# Recognizing an aspartate among nonpolar neighbors on an AA1-like domain

A carboxylate is costly to cover, because whatever displaces its water must supply hydrogen bonds in return. The AA1-like domain-containing protein from Pleosporineae posed this problem to a nanobody: an aspartate lay on a strand amid glycine, proline, valine and isoleucine, with polar side chains at the margins. Every structure and binding verdict here came from computation rather than experiment.

Target sequence: MKFLAAATLFGFAAAAVETVTISNFGYVGVNGYPQISFQLSVDGVSCAADHFTADSLGNKCDNPEWTFDIFEAQGRKIRLHHTVDGVTHTGDFLIRLNGPIPTVLDQIGTSTADLDKITS

Starting nanobody: EVQLVESGGGLVQPGGSLRLSCAASGFTISDGWMHWVRQAPGKGLEWIGRIKRGGSIDYAPSLKSLVTISRDNSKNTLYLQMNSLRAEDTATYYCVRDYYDDDGAYEVHWGQGTTVTVSS

The predicted pose of the binder on its target:
């Protein structure tokens, strides 16, 4: 049985909410500016940003359907956007980080959230 | 128990190349985040790069044209290839692992280090 959700152009049956996992999130600050990279559970999509401040919007992943916003200086707060046929679904992710030195942080586990909000 | 043993250090002429090895035991090398870090005499720690669990690699921006990190899962070994060596690359080079166990406890393991001397 499929879950019922708001209809999308991809789902002419009742659509399930898209659930995404962020994994392999890494932070590097060794040069005095932030760099992050991470992967999505969808088809090997990879995302990265550098030289951002807190409140960095509209960062692109390697797939144009996917963008993300950064709301924390080390990238610990991510809003992920998936846009298909003009319809954008979003979800918020908290990233747990630790590392062997203060300027190099590695993701603790993974971060999973539903893209359960529609924006336009 | 977890052990990391670096090897391959020694005396190298300027402009030369060297490959360092880090043999890991007590864990599967692809299960954790692995780093190379160096410390020049009288200086602090300098992060070189890391290989993530999924195999993607991050480098310190100032070194990325000079070094290559790789691993051989069949030998449970991490490598650092260094090219165009200069006197400033004289340092002790450490292999580092960070890992989160099933209870979420964070662990960091350092090798003993291997010394590289770049001198005429």
């Amino acid at each position: 049985m499929k879950f019922l959700a708001a209809a999308t152009l991809f789902g002419f049956a009742a659509a399930a909410v898209e659930t995404v996992t962020i994994s392999n999130f890494g932070y590097v600050g060794v040069n005095g500016y932030p760099q992050i990279s991470f992967q999505l559970s969808v088809d090997g999509v990879s995302c990265a940003a550098d030289h951002f401040t807190a409140d960095s919007l509209g960062n692109k992943c390697d797939n144009p359907e996917w963008t993300f916003d950064i709301f924390e200086a080390q990238g610990r707060k991510i809003r992920l956007h998936h846009t298909v046929d003009g319809v954008t679904h979003t979800g918020d992710f908290l990233i747990r980080l630790n590392g062997p030195i203060p300027t190099v942080l590695d993701q603790i586990g993974t971060s999973t959230a539903d893209l359960d909000k529609i924006t336009s | 128990e977890v052990q990391l043993v670096e090897s391959g250090g020694g005396l190298v002429q300027p402009g030369g190349s060297l490959r360092l090895s880090c043999a890991a035991s007590g864990f599967t090398i692809s299960d954790g985040w692995m780093h190379w870090v160096r410390q020049a005499p009288g200086k602090g720690l300098e992060w070189i790069g890391r290989i993530k669990r999924g195999g993607s690699i991050d480098y310190a921006p100032s070194l990325k044209s000079l070094v290559t990190i790789s691993r051989d899962n069949s030998k449970n070994t991490l490598y650092l290839q260094m090219n165009s060596l200069r006197a400033e690359d004289t340092a002790t080079y450490y292999c580092v692992r960070d890992y989160y166990d099933d209870d979420g406890a964070y662990e960091v393991h350092w090798g003993q280090g291997t010394t590289v001397t770049v001198s005429s």

Numbering runs sequentially along each chain and follows no antibody scheme.

In the starting model, the binder's Trp33 and His35 (CDR1), Arg50 (CDR2) and Asp98 (CDR3) gathered around the target's Asp106. Binder Trp47, in the framework, covered target Val28, Val30, Ile101 and Val104. Each mutant was made from the incumbent, the best design up to that point, and compared with it.

## The segment around target Asn24

The first mutation was lysine 52 to glutamate, in CDR2. The lysine had rested against target Asn24 and hydrogen-bonded to its backbone, as well as to the backbone and side chain of target Ser37. For predicted binding, the mutation was very harmful. The mutant could not be placed reliably on the target and was dropped. Glutamate probably failed because it could not donate hydrogen bonds to the oxygens there.

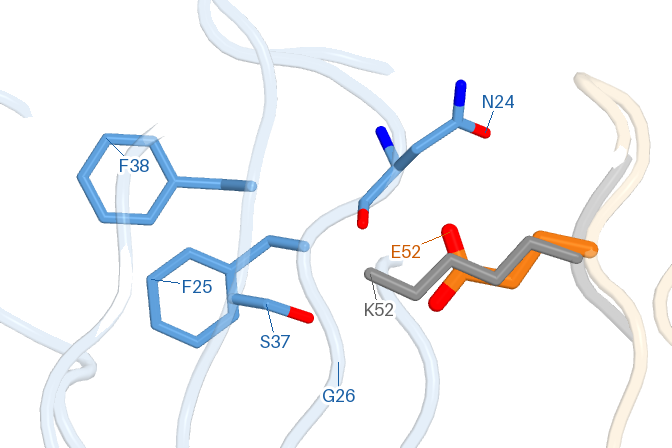
Lysine 52 to glutamate, overlaid on the earlier pose near target Asn24 and Ser37, with the old side chain gray, the new one orange and target residues blue. Only one of the repeated predictions is pictured each time, with dashes for its possible hydrogen bonds; a bond that most other predictions lack is treated as absent in the text.

Tryptophan 33 to threonine altered the CDR1 residue that lay across target Asn24, Phe25, Gly26 and Asp106. This mutant was expected to bind far more weakly than the incumbent, and it found no dependable pose. Glycine leaves backbone exposed for a flat ring to cover, and a short, branched threonine probably could not replace the indole over target Gly26.

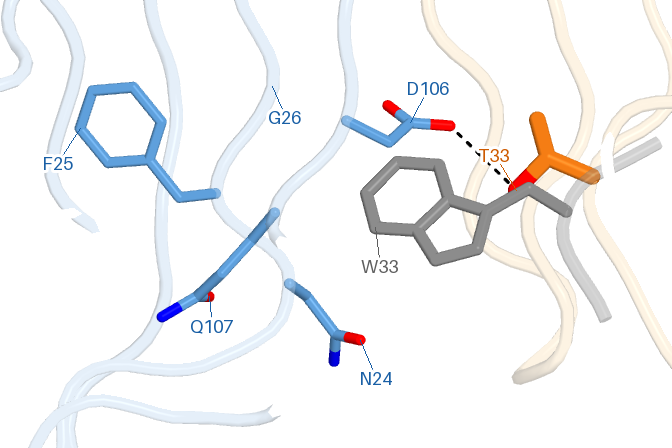
Tryptophan 33 to threonine, with target Asn24, Phe25, Gly26 and Asp106.

## Target Asp106 and its surroundings

Aspartate 98 to asparagine changed a CDR3 side chain that sat close to the like charge of target Asp106. Per the model, binding moved upward, and the mutant became the incumbent. The binder's new Asn98 hydrogen-bonded to target Asp106. An amide of nearly the same size had apparently turned a repulsion into an attraction without needing extra room.

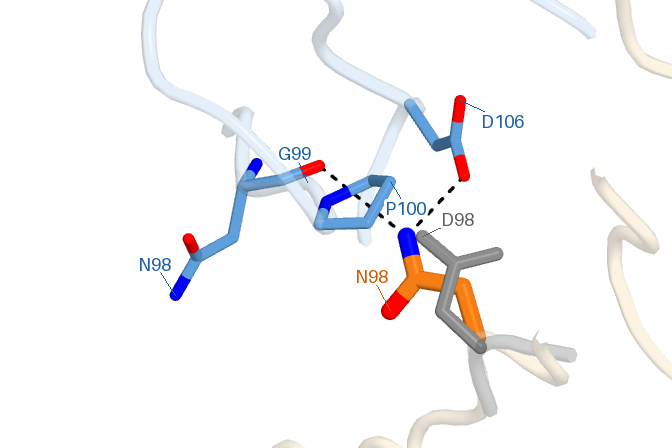
Binder aspartate 98 to asparagine, with the target's Asn98, Gly99, Pro100 and Asp106.

Glycine 54 to serine added a side chain where CDR2 only grazed target Asn24. The computed verdict for binding was no change, so glycine stayed. The serine merely brushed target Asn24 and Gln39, while binder Lys52 lost its packing against that asparagine. Contacts so light presumably offered little.

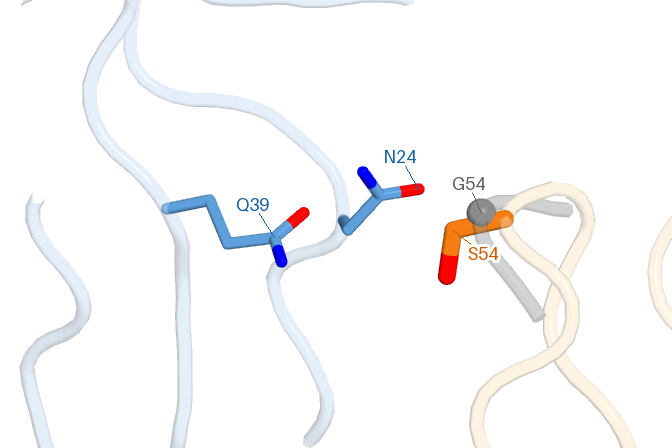
Glycine 54 to serine, with target Asn24 and Gln39.

Histidine 35 to tyrosine exchanged a CDR1 ring that leaned on target Pro100 and hydrogen-bonded to target Asp106. Under this mutation, predicted affinity moved sharply downward. No trustworthy pose emerged. The longer tyrosine may have been unable to bring its donor to the carboxylate without pushing the chains apart.

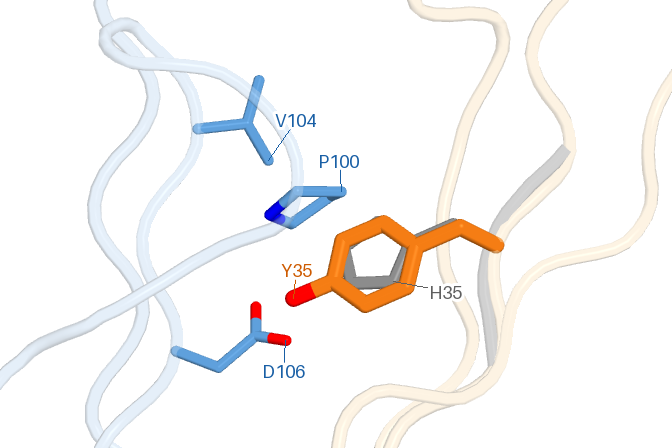
Histidine 35 to tyrosine, overlaid on the earlier pose near target Pro100, Val104 and Asp106.

## The loop asparagines of the target

One mutant combined glycine 54 to aspartate in CDR2 with alanine 105 to serine and tyrosine 106 to glutamine in CDR3. The glycine had skimmed target Asn24, and the alanine had made no lasting contact. The tyrosine had lain against target Asn98 and Gly99, hydrogen-bonding to the latter's backbone. For modelled binding, the combination was beneficial, and all three mutations were carried forward.

Binder Asp54 now packed against target Asn24 and hydrogen-bonded to it, and binder Gln106 did the same with target Asn98. The serine found no steady partner, and binder Lys52 lost its packing on target Asn24. Polar pairing with the target's amides was a plausible source of the gain, but no single mutation could be credited.

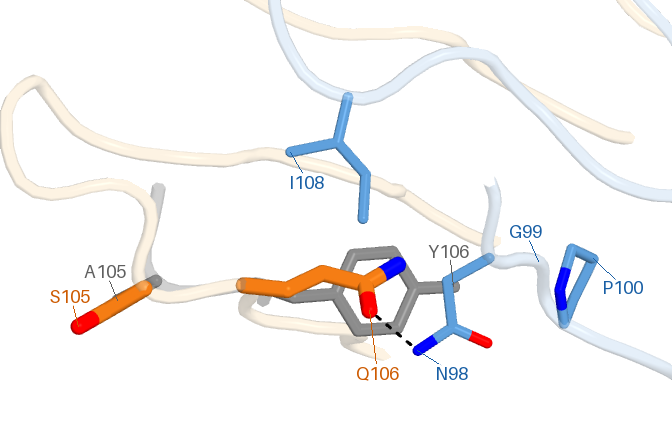
Tyrosine 106 to glutamine and alanine 105 to serine, with target Asn98, Gly99, Pro100 and Ile108.

Aspartate 54 to tyrosine replaced the side chain that had just paired with target Asn24. Binding was expected to be on par with the incumbent's, and aspartate was retained. The tyrosine lay against target Ser23 and Asn24, with a backbone hydrogen bond to the latter. Binder Trp33 reached target Gln107, and binder Lys52 regained contacts with target Asn24 and Ser37. One set of interactions seemed to have been traded for another of similar worth.

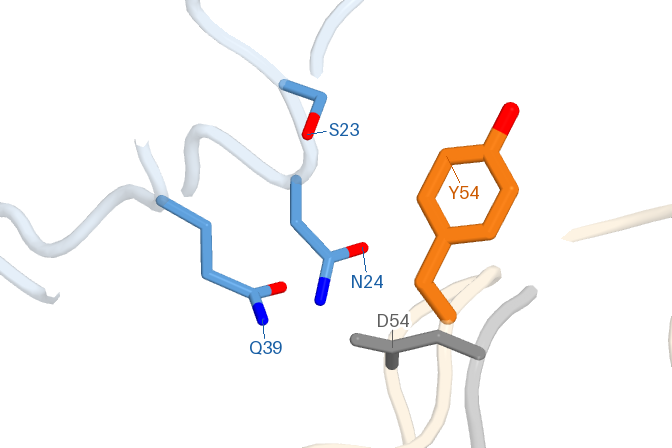
Aspartate 54 to tyrosine, with target Ser23, Asn24 and Gln39.

## The surface from target Asn24 to Asp106

Tryptophan 33 to glutamine came together with asparagine 98 to serine and glycine 104 to glutamine. The tryptophan had covered target Asn24, Gly26 and Asp106. The asparagine had hydrogen-bonded to target Asp106 and the backbone of target Asn98, while the CDR3 glycine had scarcely reached target Arg96 and Ile108. Per the model, binding moved steeply downward. The mutant had no reliable pose. Disturbing two partners of the target's aspartate was a likely cause, though the blame could not be apportioned.

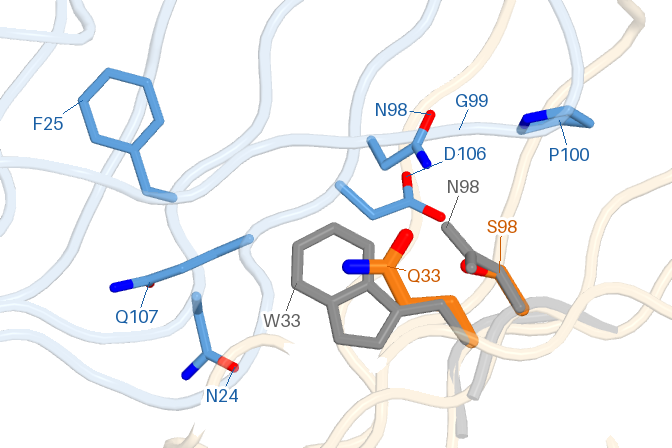
Tryptophan 33 to glutamine and asparagine 98 to serine, overlaid on the earlier pose near target Asn24, Asn98, Pro100 and Asp106.

Tryptophan 33 to threonine was then made in the current incumbent, removing the indole from target Asn24, Gly26 and Asp106. The predicted verdict was severe impairment. This time a pose was obtained, in which threonine touched only target Asp106. A new hydrogen bond from binder Asp54 to target Gln39 apparently could not repay the lost coverage.

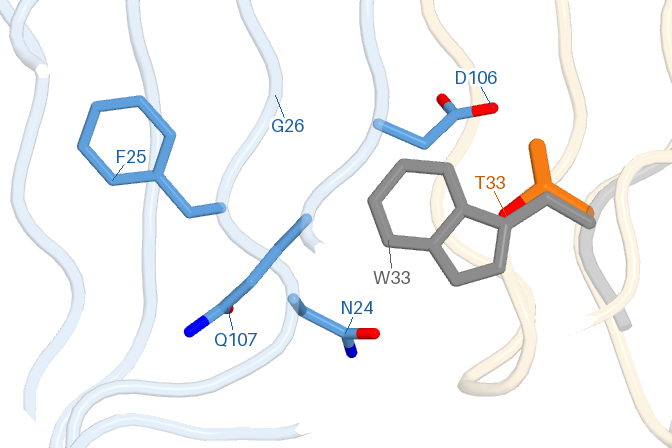
Tryptophan 33 to threonine, with target Asn24, Gly26, Asp106 and Gln107.

Another mutant joined tryptophan 33 to threonine with aspartate 54 to asparagine and glutamine 106 to tyrosine. The indole had spanned target Asn24, Gly26 and Asp106, and the other two side chains had hydrogen-bonded to target Asn24 and Asn98, respectively. Under these mutations, computed affinity moved downward.

Threonine again reached only target Asp106. Binder Asn54 and Lys52 rested on target Asn24, and binder Tyr106 on target Asn98 and Ile108, but neither replaced hydrogen bond survived. The loss was milder than with threonine alone, so the accompanying mutations may together have compensated in part through packing.

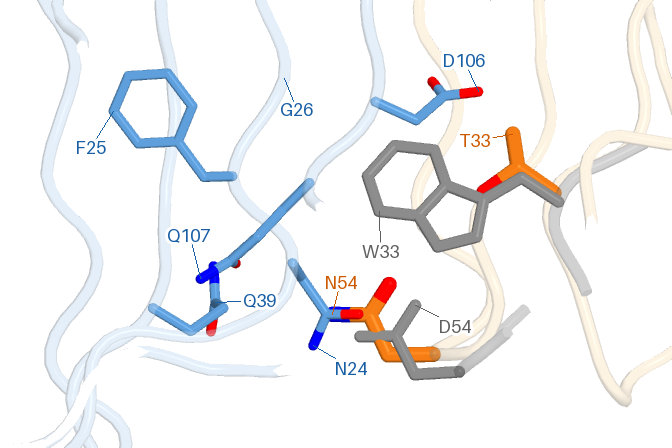
Tryptophan 33 to threonine and aspartate 54 to asparagine, with target Asn24, Gly26, Gln39 and Asp106.

Lysine 52 to arginine changed a residue whose contact had by then narrowed to a hydrogen bond with the backbone of target Asn24. For predicted binding, the mutation was beneficial, and this mutant became the incumbent. Arginine kept that bond, packed against target Asn24 and hydrogen-bonded to target Ser37. Its longer reach and broad array of donors probably let it bridge the two, which also fitted the earlier result with glutamate.

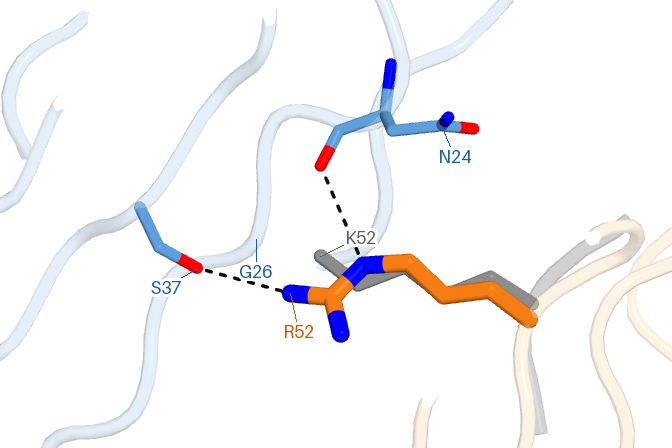
Lysine 52 to arginine, with target Asn24, Gly26 and Ser37.

Tryptophan 33 to tyrosine put a different aromatic ring where the indole met target Asn24, Gly26 and Asp106. Binding was expected to be much weaker than the incumbent's. Tyrosine kept contact only with the aspartate, suggesting that aromatic character was insufficient without the indole's breadth and shape.

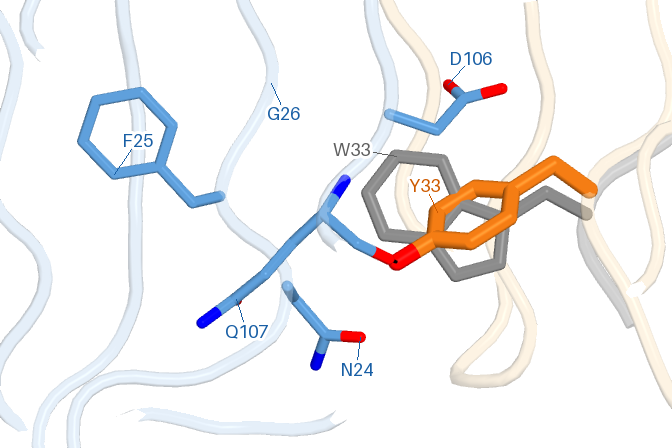
Tryptophan 33 to tyrosine, with target Asn24, Phe25, Gly26 and Asp106.

Tryptophan 33 to asparagine offered a small amide to the same patch of target Asn24, Gly26 and Asp106. Per the model, binding moved neither up nor down, and tryptophan stayed. The asparagine both touched target Asp106 and hydrogen-bonded to it.

Contacts shifted elsewhere too. Binder Trp47 lost target Val30 but gained a backbone hydrogen bond to target Asn31, and binder Pro61 moved from that residue to target Gln35. Binder Ser56 bonded to target Asn24, while binder Arg52 released target Ser37. The new bond to the carboxylate, together with this resettling, may have offset the missing ring.

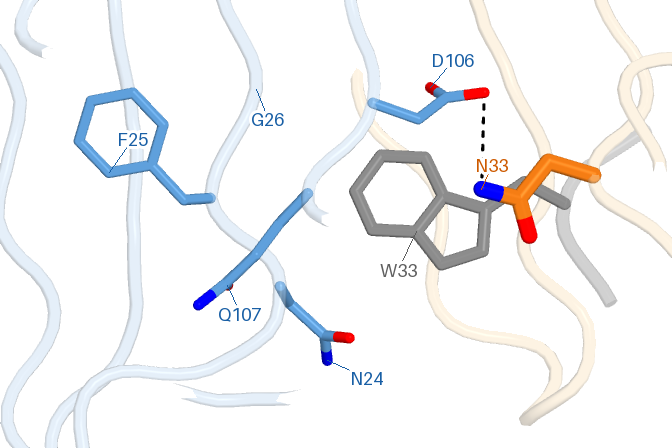
Tryptophan 33 to asparagine, with target Asn24, Gly26, Asp106 and Gln107.

Tryptophan 33 to aspartate replaced the ring over target Asn24, Gly26 and Asp106 with a carboxylate. The computed verdict for binding was heavy impairment, and no credible pose was found. Since the similarly shaped asparagine had been tolerated, repulsion from target Asp106 and the lack of a donor were the likely causes.

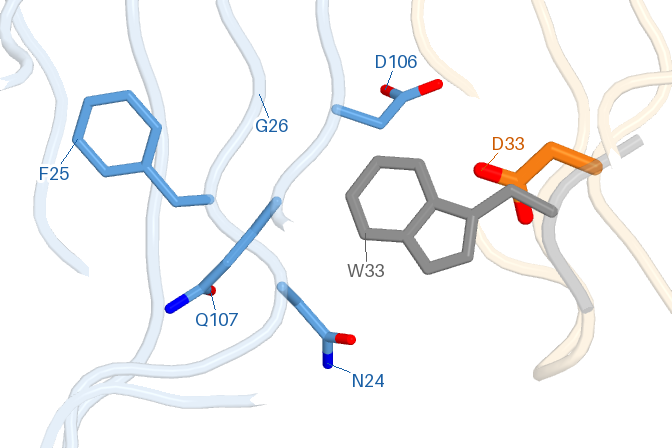
Tryptophan 33 to aspartate, with target Asn24, Phe25, Gly26 and Asp106.

## Between target Pro100 and Asp106

Histidine 35 to tryptophan enlarged the ring that touched target Pro100 and hydrogen-bonded to target Asp106. Under this mutation, modelled affinity moved downward. Yet tryptophan kept both interactions and added packing on target Ile101, Val104 and Asp106. The binder's Val37, Val108 and Arg52 also gained contacts. These contacts did not explain the loss, although the results for tyrosine and tryptophan together suggested a position sized for a smaller ring.

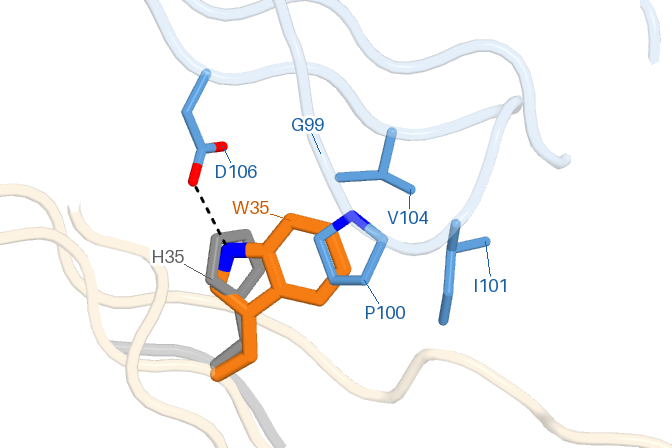
Histidine 35 to tryptophan, with target Pro100, Ile101, Val104 and Asp106.

Asparagine 98 to arginine introduced a positive charge where the binder's amide had hydrogen-bonded to target Asp106 and the backbone of target Asn98. For predicted binding, the mutation was very harmful. Arginine nevertheless formed a salt bridge with the aspartate, kept the backbone bond and lay along target Asn98, Gly99 and Pro100, while binder Tyr100 lost touch with target Gly109. The contacts alone did not account for so large a drop. Crowding, or the cost of burying another cation where binder Arg50 already served the carboxylate, may have contributed.

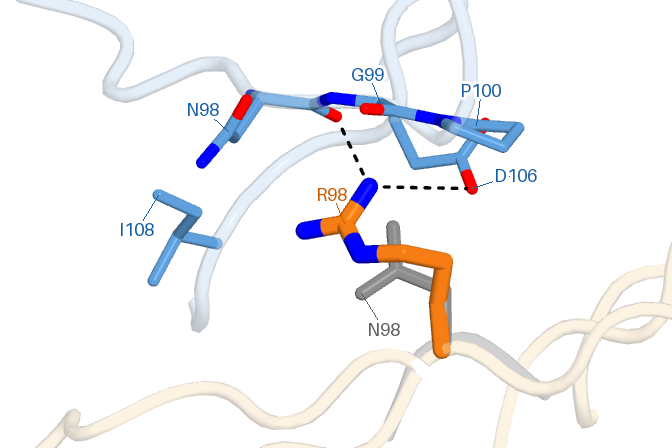
Binder asparagine 98 to arginine, with the target's Asn98, Gly99, Pro100 and Asp106.

## The interface as a whole

The best design carried lysine 52 to arginine, glycine 54 to aspartate, aspartate 98 to asparagine, alanine 105 to serine and tyrosine 106 to glutamine. It was predicted to bind far better than the starting nanobody, and its interface was modelled with confidence.

Final nanobody: EVQLVESGGGLVQPGGSLRLSCAASGFTISDGWMHWVRQAPGKGLEWIGRIRRDGSIDYAPSLKSLVTISRDNSKNTLYLQMNSLRAEDTATYYCVRNYYDDDGSQEVHWGQGTTVTVSS

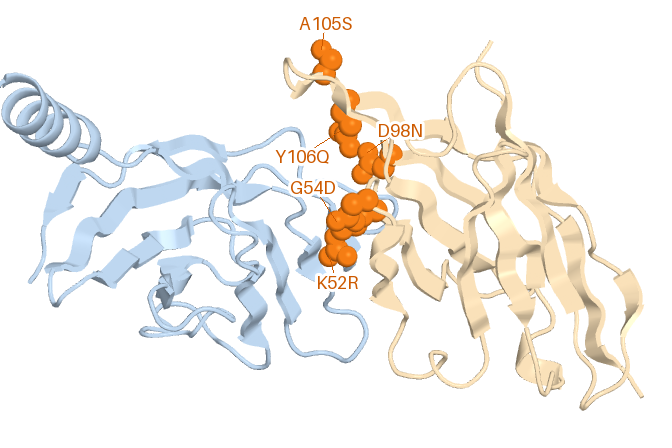
The whole final complex, with the target pale blue, the binder pale orange and the side chains that differ from the start as orange spheres.

The predictions favored a binder that met target Asp106 with a salt bridge from Arg50 and compact hydrogen-bonding partners, histidine at 35 and asparagine at 98. At binder position 33 they favored tryptophan, spanning target Asn24, Gly26 and Asp106, and only asparagine matched it among the replacements tried. At position 52 they preferred arginine, a long donor that reached target Asn24 and Ser37.

At the margins, binder Asp54 and Gln106 paired with the target's asparagines, though they were favored only as a group with Ser105, and position 54 tolerated quite different side chains. The binder's Leu45, Trp47, Tyr100 and Trp110 covered the nonpolar surroundings, but like Arg50 they were never varied.

The predictions disfavored acidic side chains at binder positions 33, 52 and 98, threonine or tyrosine at 33, larger rings at 35 and arginine at 98. Near the target's aspartate, they rewarded a donor of suitable size more than added contact.